# A nanobody against a fungal DUF423 protein

An aspartate sits in a loop just past the end of a helix in the target, a fungal DUF423-domain-containing protein. Polar neighbours share its loop, while nearby leucines and a phenylalanine offer a hydrophobic surface.

Target sequence: MASPFWLTGTLLGASSVAFGAFGAHGLKSRGLAPEKIASWQTAAHYQLVHSVALLVAEQAAPKNVWAKSLFTAGITMFSGSIYLLTLDGQTFKPLGPVTPVGGLCLIAGWLALAFGSRGRVVGL

Starting nanobody sequence: QLQLVESGGGLVQPGGSLRLSCAASGFGFEFFSMAWVRQPHGKGLEYIATISALGGSTWYSDSVKGRFTISRDNAKNTLYLQMNSLKPEDTAMYYCARLYDYDDEDGIDYKGQGTQVTVSS

Modelled complex:
């Protein structure tokens, strides 16, 4: 039975591919400015990369709850805020500060993985 | 081809009501903030009302607040303006406008041909 962090990482990875495709094709065909499409693509890219980081943390450091939680929160805040701001920047304007806080969460997740608990080491 | 086509204007008595419609095509309507602006004869453009892309935020000028209602139907690519309690001062050409909404700077990047609203006894 898959752990919640494993399932979260795989679903965020899969959905990041779908969102990236929408940015490349859907948003462009709808006439959105290149800057907004680029922001959306950054959000999808960061979601994919950090979903992989979450899976690595779950496999290689399963007791490091801080790293896994910070990656999950960081993806949600960073990428989620950018998606919503692209959809309706006026309605979701209060989410503007959430994006950099999400980025800080991602940075903290990497630091937690680097210096935190390692319950399992991937052997050769 | 990007198009904004207004309709629903006409002659109406003071105190009456009109509903303006704007049919949008050629772009992803649901991703853009929209506005109604008006131009009284021989005068400049006046912003009347704005609505965010998903409809979650609206703004009204003080001259129409409480009397006019902006709305949108993203499934039909249509913007609306319900105008109630019309006054002779509301007589103007009314335009549907697409807003370029970046960093809270408002700006019209496309405006329709307009529909005339005349309020007179």
């Amino acid at each position: 039975m898959a752990s919640p962090f494993w399932l979260t990482g795989t679903l965020l990875g899969a959905s990041s591919v779908a969102f990236g495709a929408f940015g490349a094709h859907g948003l462009k065909s709808r006439g959105l400015a290149p800057e907004k499409i680029a922001s959306w693509q950054t959000a999808a890219h960061y979601q994919l990369v950090h979903s992989v980081a979450l899976l690595v943390a779950e496999q290689a450091a399963p007791k490091n709850v801080w790293a896994k939680s910070l990656f999950t929160a960081g993806i949600t805040m960073f990428s989620g805020s950018i998606y919503l701001l692209t959809l309706d920047g006026q309605t979701f304007k209060p989410l503007g500060p959430v994006t950099p806080v999400g980025g800080l969460c991602l940075i903290a997740g990497w630091l937690a993985l680097a210096f935190g608990s390692r319950g399992r080491v991937v052997g050769l | 081809q990007l198009q904004l086509v207004e309709s629903g204007g006409g002659l109406v008595q003071p105190g009456g009501s009109l509903r303006l419609s704007c049919a949008a095509s050629g772009f992803g309507f649901e991703f853009f903030s929209m506005a109604w602006v008006r131009q009284p004869h021989g005068k400049g453009l006046e912003y009347i009302a704005t609505i965010s892309a998903l409809g979650g935020s609206t703004w009204y000028s003080d001259s129409v607040k409480g009397r006019f209602t902006i709305s949108r139907d993203n499934a039909k690519n249509t913007l609306y303006l319900q105008m109630n309690s019309l006054k002779p001062e509301d007589t103007a050409m009314y335009y549907c406008a697409r807003l370029y909404d970046y960093d809270d700077e408002d700006g019209i990047d496309y405006k329709g041909q307009g529909t005339q609203v005349t309020v007179s006894s």

All structures and binding effects here were computed rather than measured, and could be mistaken. Numbering runs sequentially along each chain, without an antibody scheme.

In the starting binder's first complementarity-determining region (CDR1), Phe31 lay against target Phe22, Leu27, Arg30, Leu32 and Leu87, while Gly28 and Glu30 engaged target Arg30. CDR2 met the target loop bearing Asp88, Gln90 and Thr91. In CDR3, Asp101 made a backbone hydrogen bond to target Lys36. Each variant was built on the current lead, initially this design, and compared with it.

## CDR1 and CDR2 against the helices and the Asp88 loop

With Ser57Thr in CDR2, the modelled complex seemed about as tightly bound. Serine had made a backbone hydrogen bond to target Thr91, and threonine, another small hydroxyl-bearing residue, also hydrogen-bonded there. The replacement was not kept.

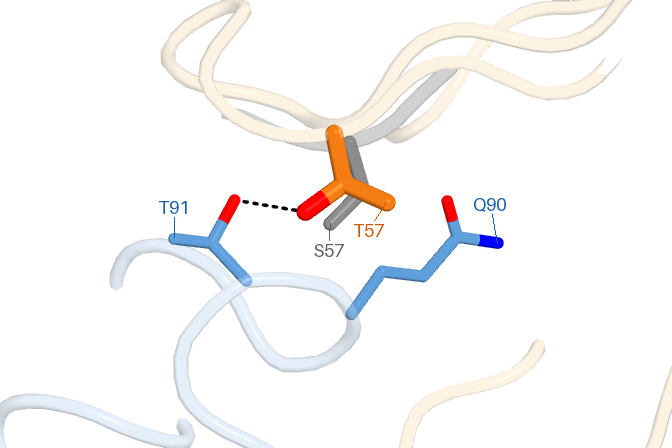
Ser57Thr beside target Gln90 and Thr91, with the old side chain gray, the new one orange and target residues blue. Dashes in these pictures mark polar contacts in a single prediction; the discussion ignores those that don't recur across predictions.

What Leu54Asn produced in CDR2 was far weaker predicted binding. Leucine had rested against target Asp88 and made a backbone hydrogen bond to it, whereas the variant could not be placed reliably. Losing leucine's nonpolar surface may have been the cost.

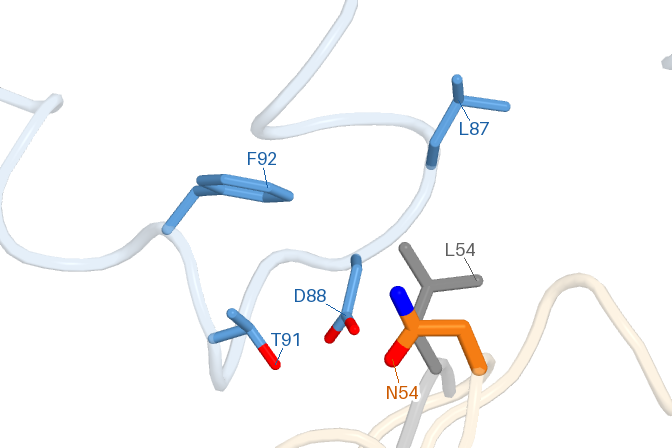
Leu54Asn near target Leu87, Asp88, Thr91 and Phe92.

When Phe31Asp, Phe32Gln and Tyr100Trp were introduced, the computed complex was much weaker, with no dependable arrangement. Phe31 had covered the hydrophobic patch, Phe32 had met target Gly31 and Leu32, and Tyr100 in CDR3 had lacked a consistent partner. Polar side chains probably suited that patch poorly, although the three effects were not separated.

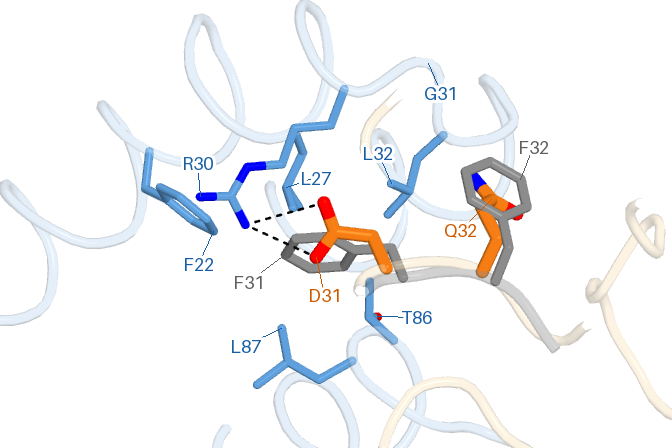
Phe31Asp and Phe32Gln with target Phe22, Leu27, Gly31, Leu32 and Leu87.

With Leu54Lys, the binder was predicted to hold the target far less firmly. Lysine might look like a natural partner for target Asp88, but no trustworthy binding mode replaced leucine's packing and backbone bond. Opposite charges pair usefully only where geometry allows.

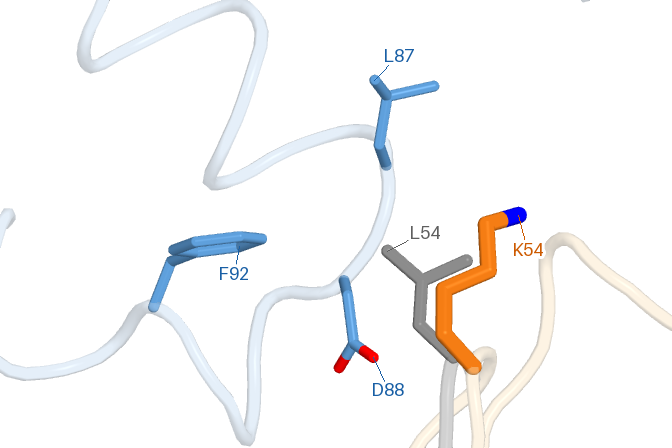
Leu54Lys near target Leu87, Asp88 and Phe92.

With Ser33Thr in CDR1, the modelled complex seemed bound about as tightly as before. Both side chains only grazed target Gln90, consistent with the extra methyl group adding little. The starting design remained the current lead.

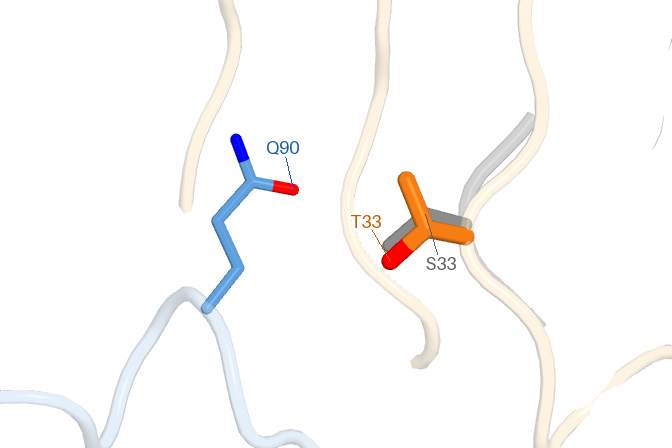
Ser33Thr beside target Gln90.

Together, Phe27Glu, Gly55Lys and Gly56Gln produced far weaker predicted binding. Phe27 had brushed target Arg30, both glycines had skimmed target Asp88, and Gly56 had also approached Thr91. These faint contacts did not explain why the variant lacked a clear position on the target; altered loop shapes were one possibility.

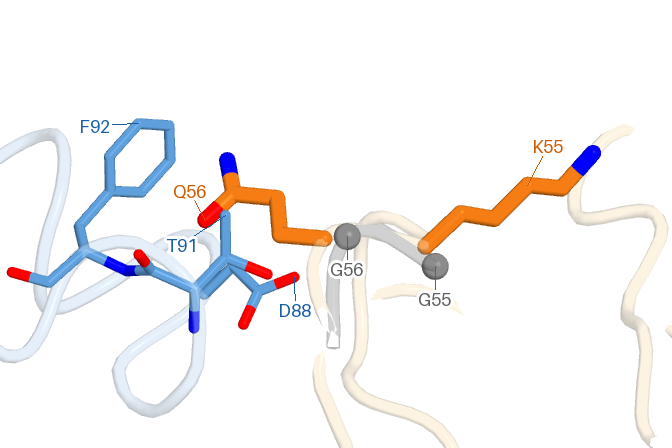
Gly56Gln and Gly55Lys, laid onto the current lead's pose, near target Asp88, Thr91 and Phe92.

When Glu30Trp, Phe31Met and Ser57Met were introduced, the computed complex was much weaker and its geometry uncertain. Tryptophan could not reproduce Glu30's salt bridge with target Arg30, and flexible methionines replaced both the ring on the hydrophobic patch and the serine beside target Thr91. Any of these could have contributed.

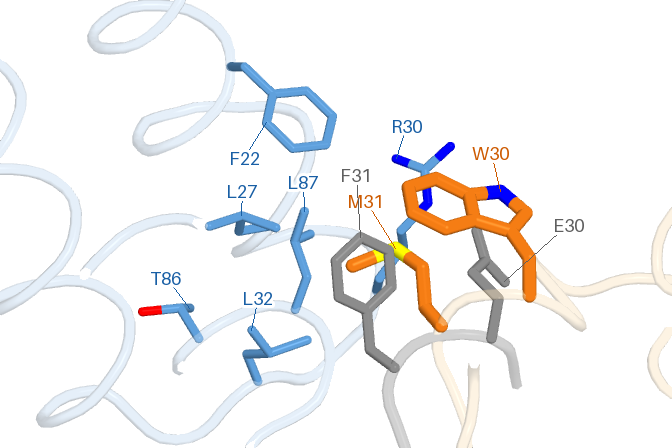
Phe31Met and Glu30Trp with target Phe22, Leu27, Arg30, Leu32 and Leu87.

With Gly28Arg, Glu30Ser and Ser57Asn, the binder was expected to hold the target far less firmly, and no convincing complex emerged. Gly28 had bonded backbone to backbone with target Arg30, beside the Glu30 salt bridge, while Ser57 had engaged target Thr91. Glycine permits unusual backbone angles, so its loss may have added to that of the charge pair.

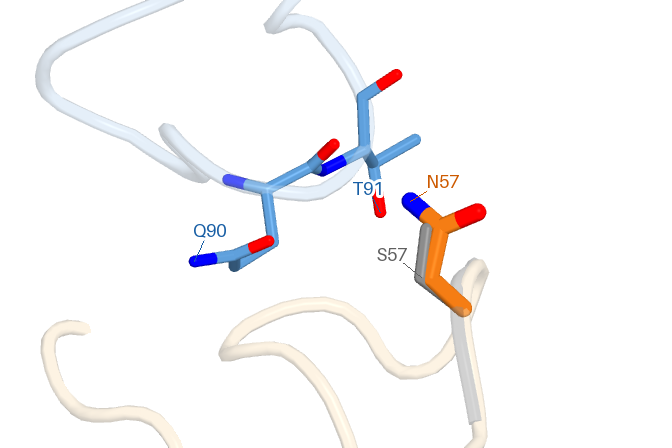
Ser57Asn, laid onto the current lead's pose, beside target Gln90 and Thr91.

With Phe31Tyr, Ser57Thr and Tyr100Glu, the modelled complex seemed more loosely bound. Tyr31 met the same target residues as phenylalanine, Thr57 hydrogen-bonded to target Thr91, and Glu100 just reached target Ala33 and Lys36. The contacts showed no obvious loss, though placing tyrosine's hydroxyl in nonpolar surroundings may have been costly. The current lead was unchanged.

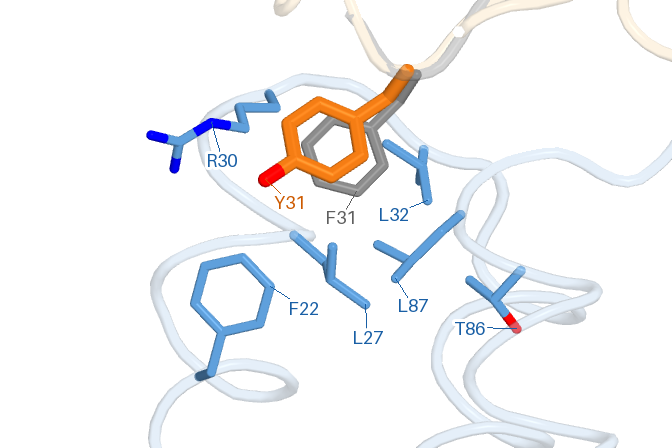
Phe31Tyr among target Phe22, Leu27, Arg30, Leu32 and Leu87.

What Ser33Thr, Gly56Leu and Ser57Thr produced was tighter predicted binding, and this variant became the current lead. Leu56 packed against target Thr91, which glycine had scarcely reached. Thr57 hydrogen-bonded to the same residue and Thr33 now did so with target Gln90, although Phe32 lost its contact with target Gly31. Since each threonine alone had changed little, the gain plausibly came from leucine or from the combination.

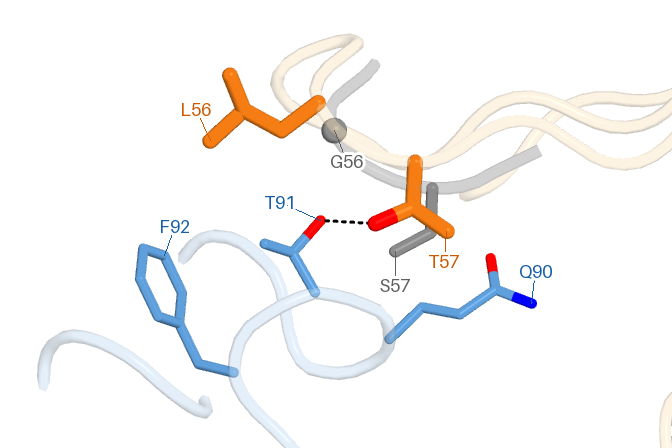
Ser57Thr and Gly56Leu beside target Gln90, Thr91 and Phe92.

## Across all three binding loops

When Phe31His, Leu54Tyr and Asp106Tyr were introduced into this new lead, the computed complex was far weaker, with no reliable structure. Histidine brought a more polar ring to the hydrophobic patch, and Tyr54 added bulk where leucine had fitted against target Asp88. Asp106 in CDR3 had made no lasting contact, so the first two replacements were the likelier causes.

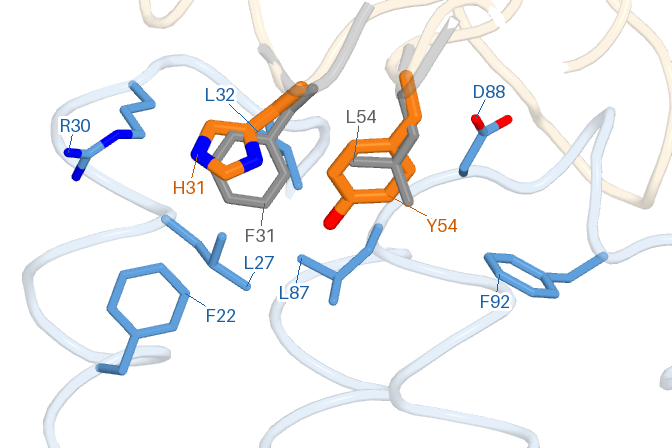
Phe31His and Leu54Tyr with target Phe22, Leu27, Leu87, Asp88 and Phe92.

With Glu30Phe, Phe32Tyr and Thr33Asp, the binder was predicted to hold the target much less firmly. The original residues had supplied the salt bridge to target Arg30, packing against target Leu32 and a hydrogen bond to target Gln90. The variant's placement was unresolved, perhaps because it shifted a negative charge and added aromatic bulk within one short stretch.

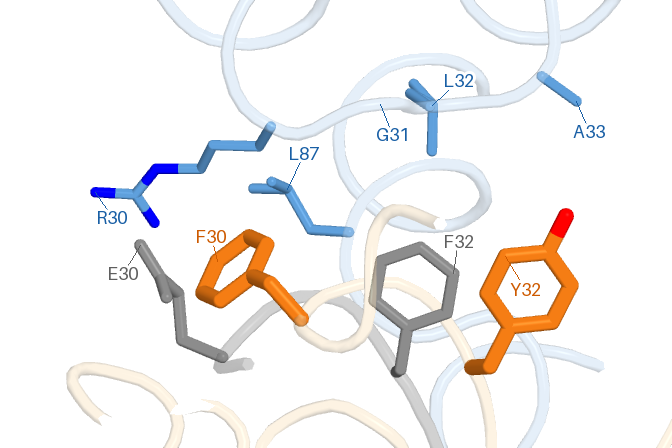
Phe32Tyr and Glu30Phe near target Arg30, Gly31 and Leu32.

With Leu54Tyr, Leu56Tyr and Asp101Thr, the modelled complex seemed far more loosely bound and had no settled geometry. The leucines had lain against target Asp88 and Thr91, while Asp101 by now only brushed target Lys36. Two large rings may have crowded the CDR2 turn.

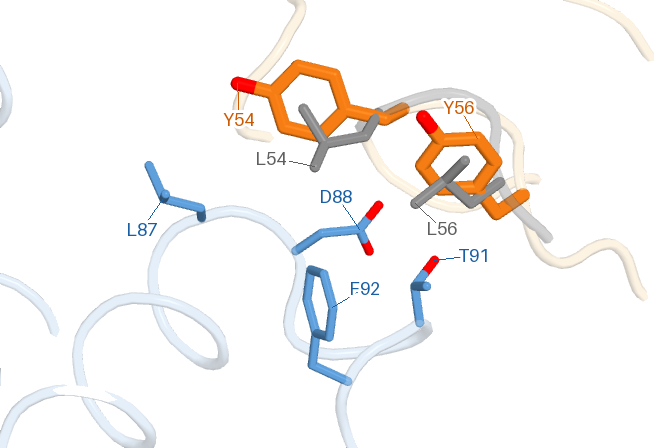
Leu54Tyr and Leu56Tyr near target Leu87, Asp88, Thr91 and Phe92.

The combination of Ser52Arg, Gly55Met and Asp104Leu produced far weaker predicted binding, without a credible docking position. Ser52 had hydrogen-bonded to target Asp88 and Thr91 and touched Gln90, a snug setting that probably could not accommodate arginine. Methionine also added bulk near target Asp88, and Leu104 could not keep Asp104's salt bridge with target Lys93.

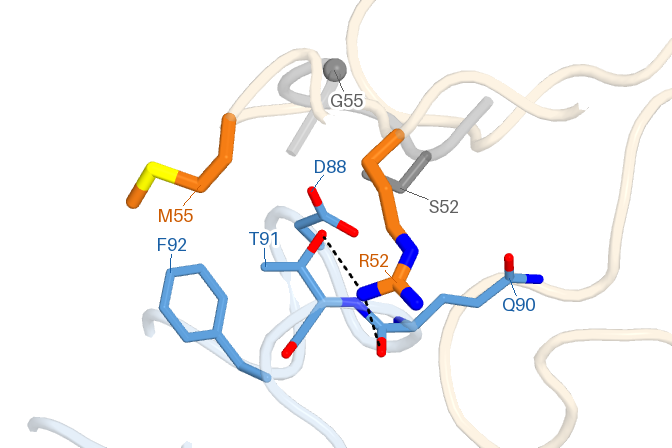
Ser52Arg and Gly55Met near target Asp88, Gln90, Thr91 and Phe92.

When Leu54Asn was introduced again, now alongside Thr33, Leu56 and Thr57, the computed complex was much weaker. Asparagine kept the packing and backbone bond with target Asp88 and even added a hydrogen bond, while Thr33 lost its bond to target Gln90. A new hydrogen bond need not repay the cost of stripping water from an amide, which may have been the case here.

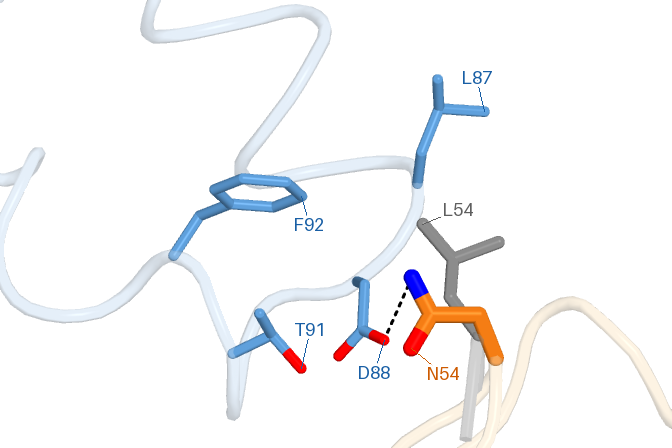
Leu54Asn beside target Leu87, Asp88, Thr91 and Phe92.

With Ser52Thr, Gly55Arg and Asp101Pro, the binder was expected to hold the target far less firmly, and its orientation was unclear. Threonine's branching might have disturbed serine's bonds to target Asp88 and Thr91. Alternatively, arginine or proline might have reshaped loops that had lightly touched target Asp88 and Lys36 at those positions. The current lead stayed in place.

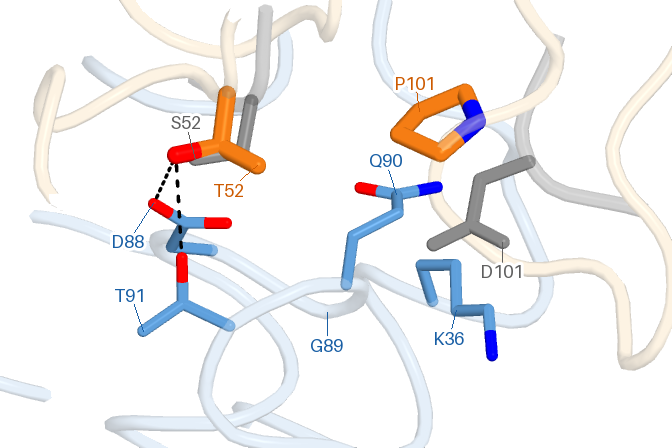
Ser52Thr and Asp101Pro with target Lys36, Asp88, Gln90 and Thr91.

## CDR3 and the edges of the site

With Glu30Gly, Tyr100Glu and Asp101Glu, the modelled complex seemed more tightly bound, and all three were carried forward. Glu101, one methylene longer than aspartate, turned a glancing contact with target Lys36 into a salt bridge. Glu100 grazed target Ala33 and Lys36, where tyrosine had made no regular contact. Gly30 gave up the salt bridge to target Arg30, so that pair appeared dispensable here, although no single replacement could be credited.

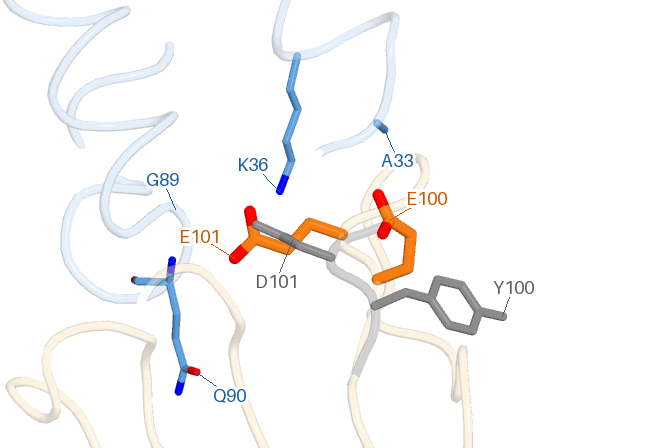
Asp101Glu and Tyr100Glu near target Ala33, Lys36, Gly89 and Gln90.

What Asp106Leu produced was tighter predicted binding, and it too was kept. Aspartate had found no stable partner, whereas leucine lay against target Gln90. Glutamine has methylene groups and a flat amide face, which probably offered leucine a useful packing surface.

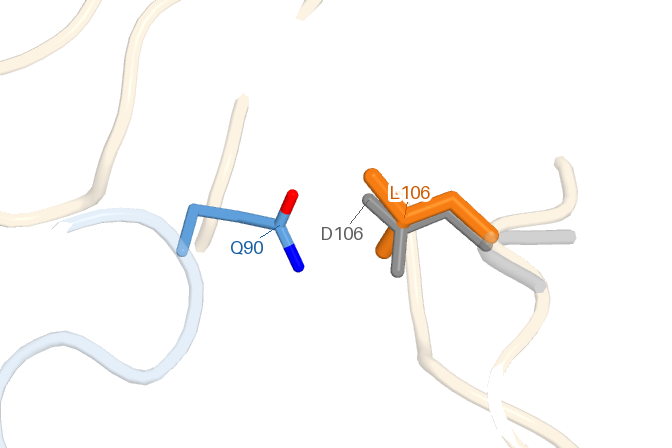
Asp106Leu beside target Gln90.

## The assembled interface

The best design overall carried Glu30Gly, Ser33Thr, Gly56Leu, Ser57Thr, Tyr100Glu, Asp101Glu and Asp106Leu. It was predicted to bind far more tightly than the start, through a confidently modelled interface.

Final nanobody sequence: QLQLVESGGGLVQPGGSLRLSCAASGFGFGFFTMAWVRQPHGKGLEYIATISALGLTTWYSDSVKGRFTISRDNAKNTLYLQMNSLKPEDTAMYYCARLEEYDDELGIDYKGQGTQVTVSS

In this complex, the salt bridge to target Lys36 came from Glu100 rather than Glu101, and Thr33 met target Gln90 through packing.

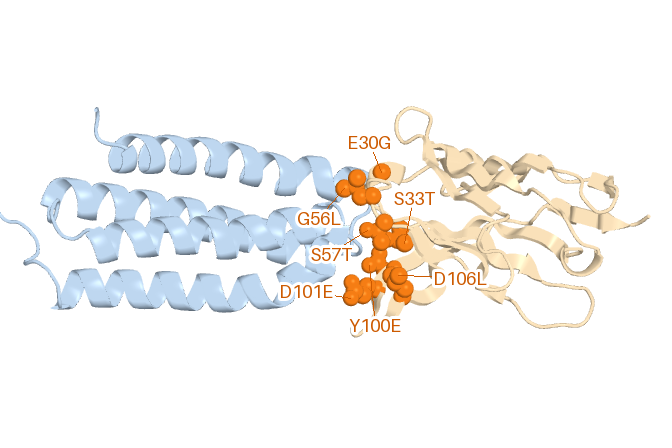
The whole final complex, with the target pale blue, the binder pale orange and side chains that differ from the start as orange spheres.

The predictions favored a nonpolar aromatic ring at binder position 31, covering target Phe22, Leu27, Arg30, Leu32 and Leu87, supported by Phe32 and by Gly28's backbone bond to target Arg30. Against target Asp88 and Thr91, they favored a small hydroxyl at binder position 52, packing and backbone bonds from Ala53 and Leu54, and Leu56 beside Thr57. At the edges, they favored glutamates at binder positions 100 and 101 near target Lys36, with Thr33 and the hydrophobic Leu106 against target Gln90.

The clearest replacements to avoid were asparagine and lysine at binder position 54, each of which sharply weakened predicted binding on its own. Replacing Phe31, Ser52, Gly28 or Gly55, or putting tyrosine at 54, was also disfavored, although that evidence came only from variants with several replacements.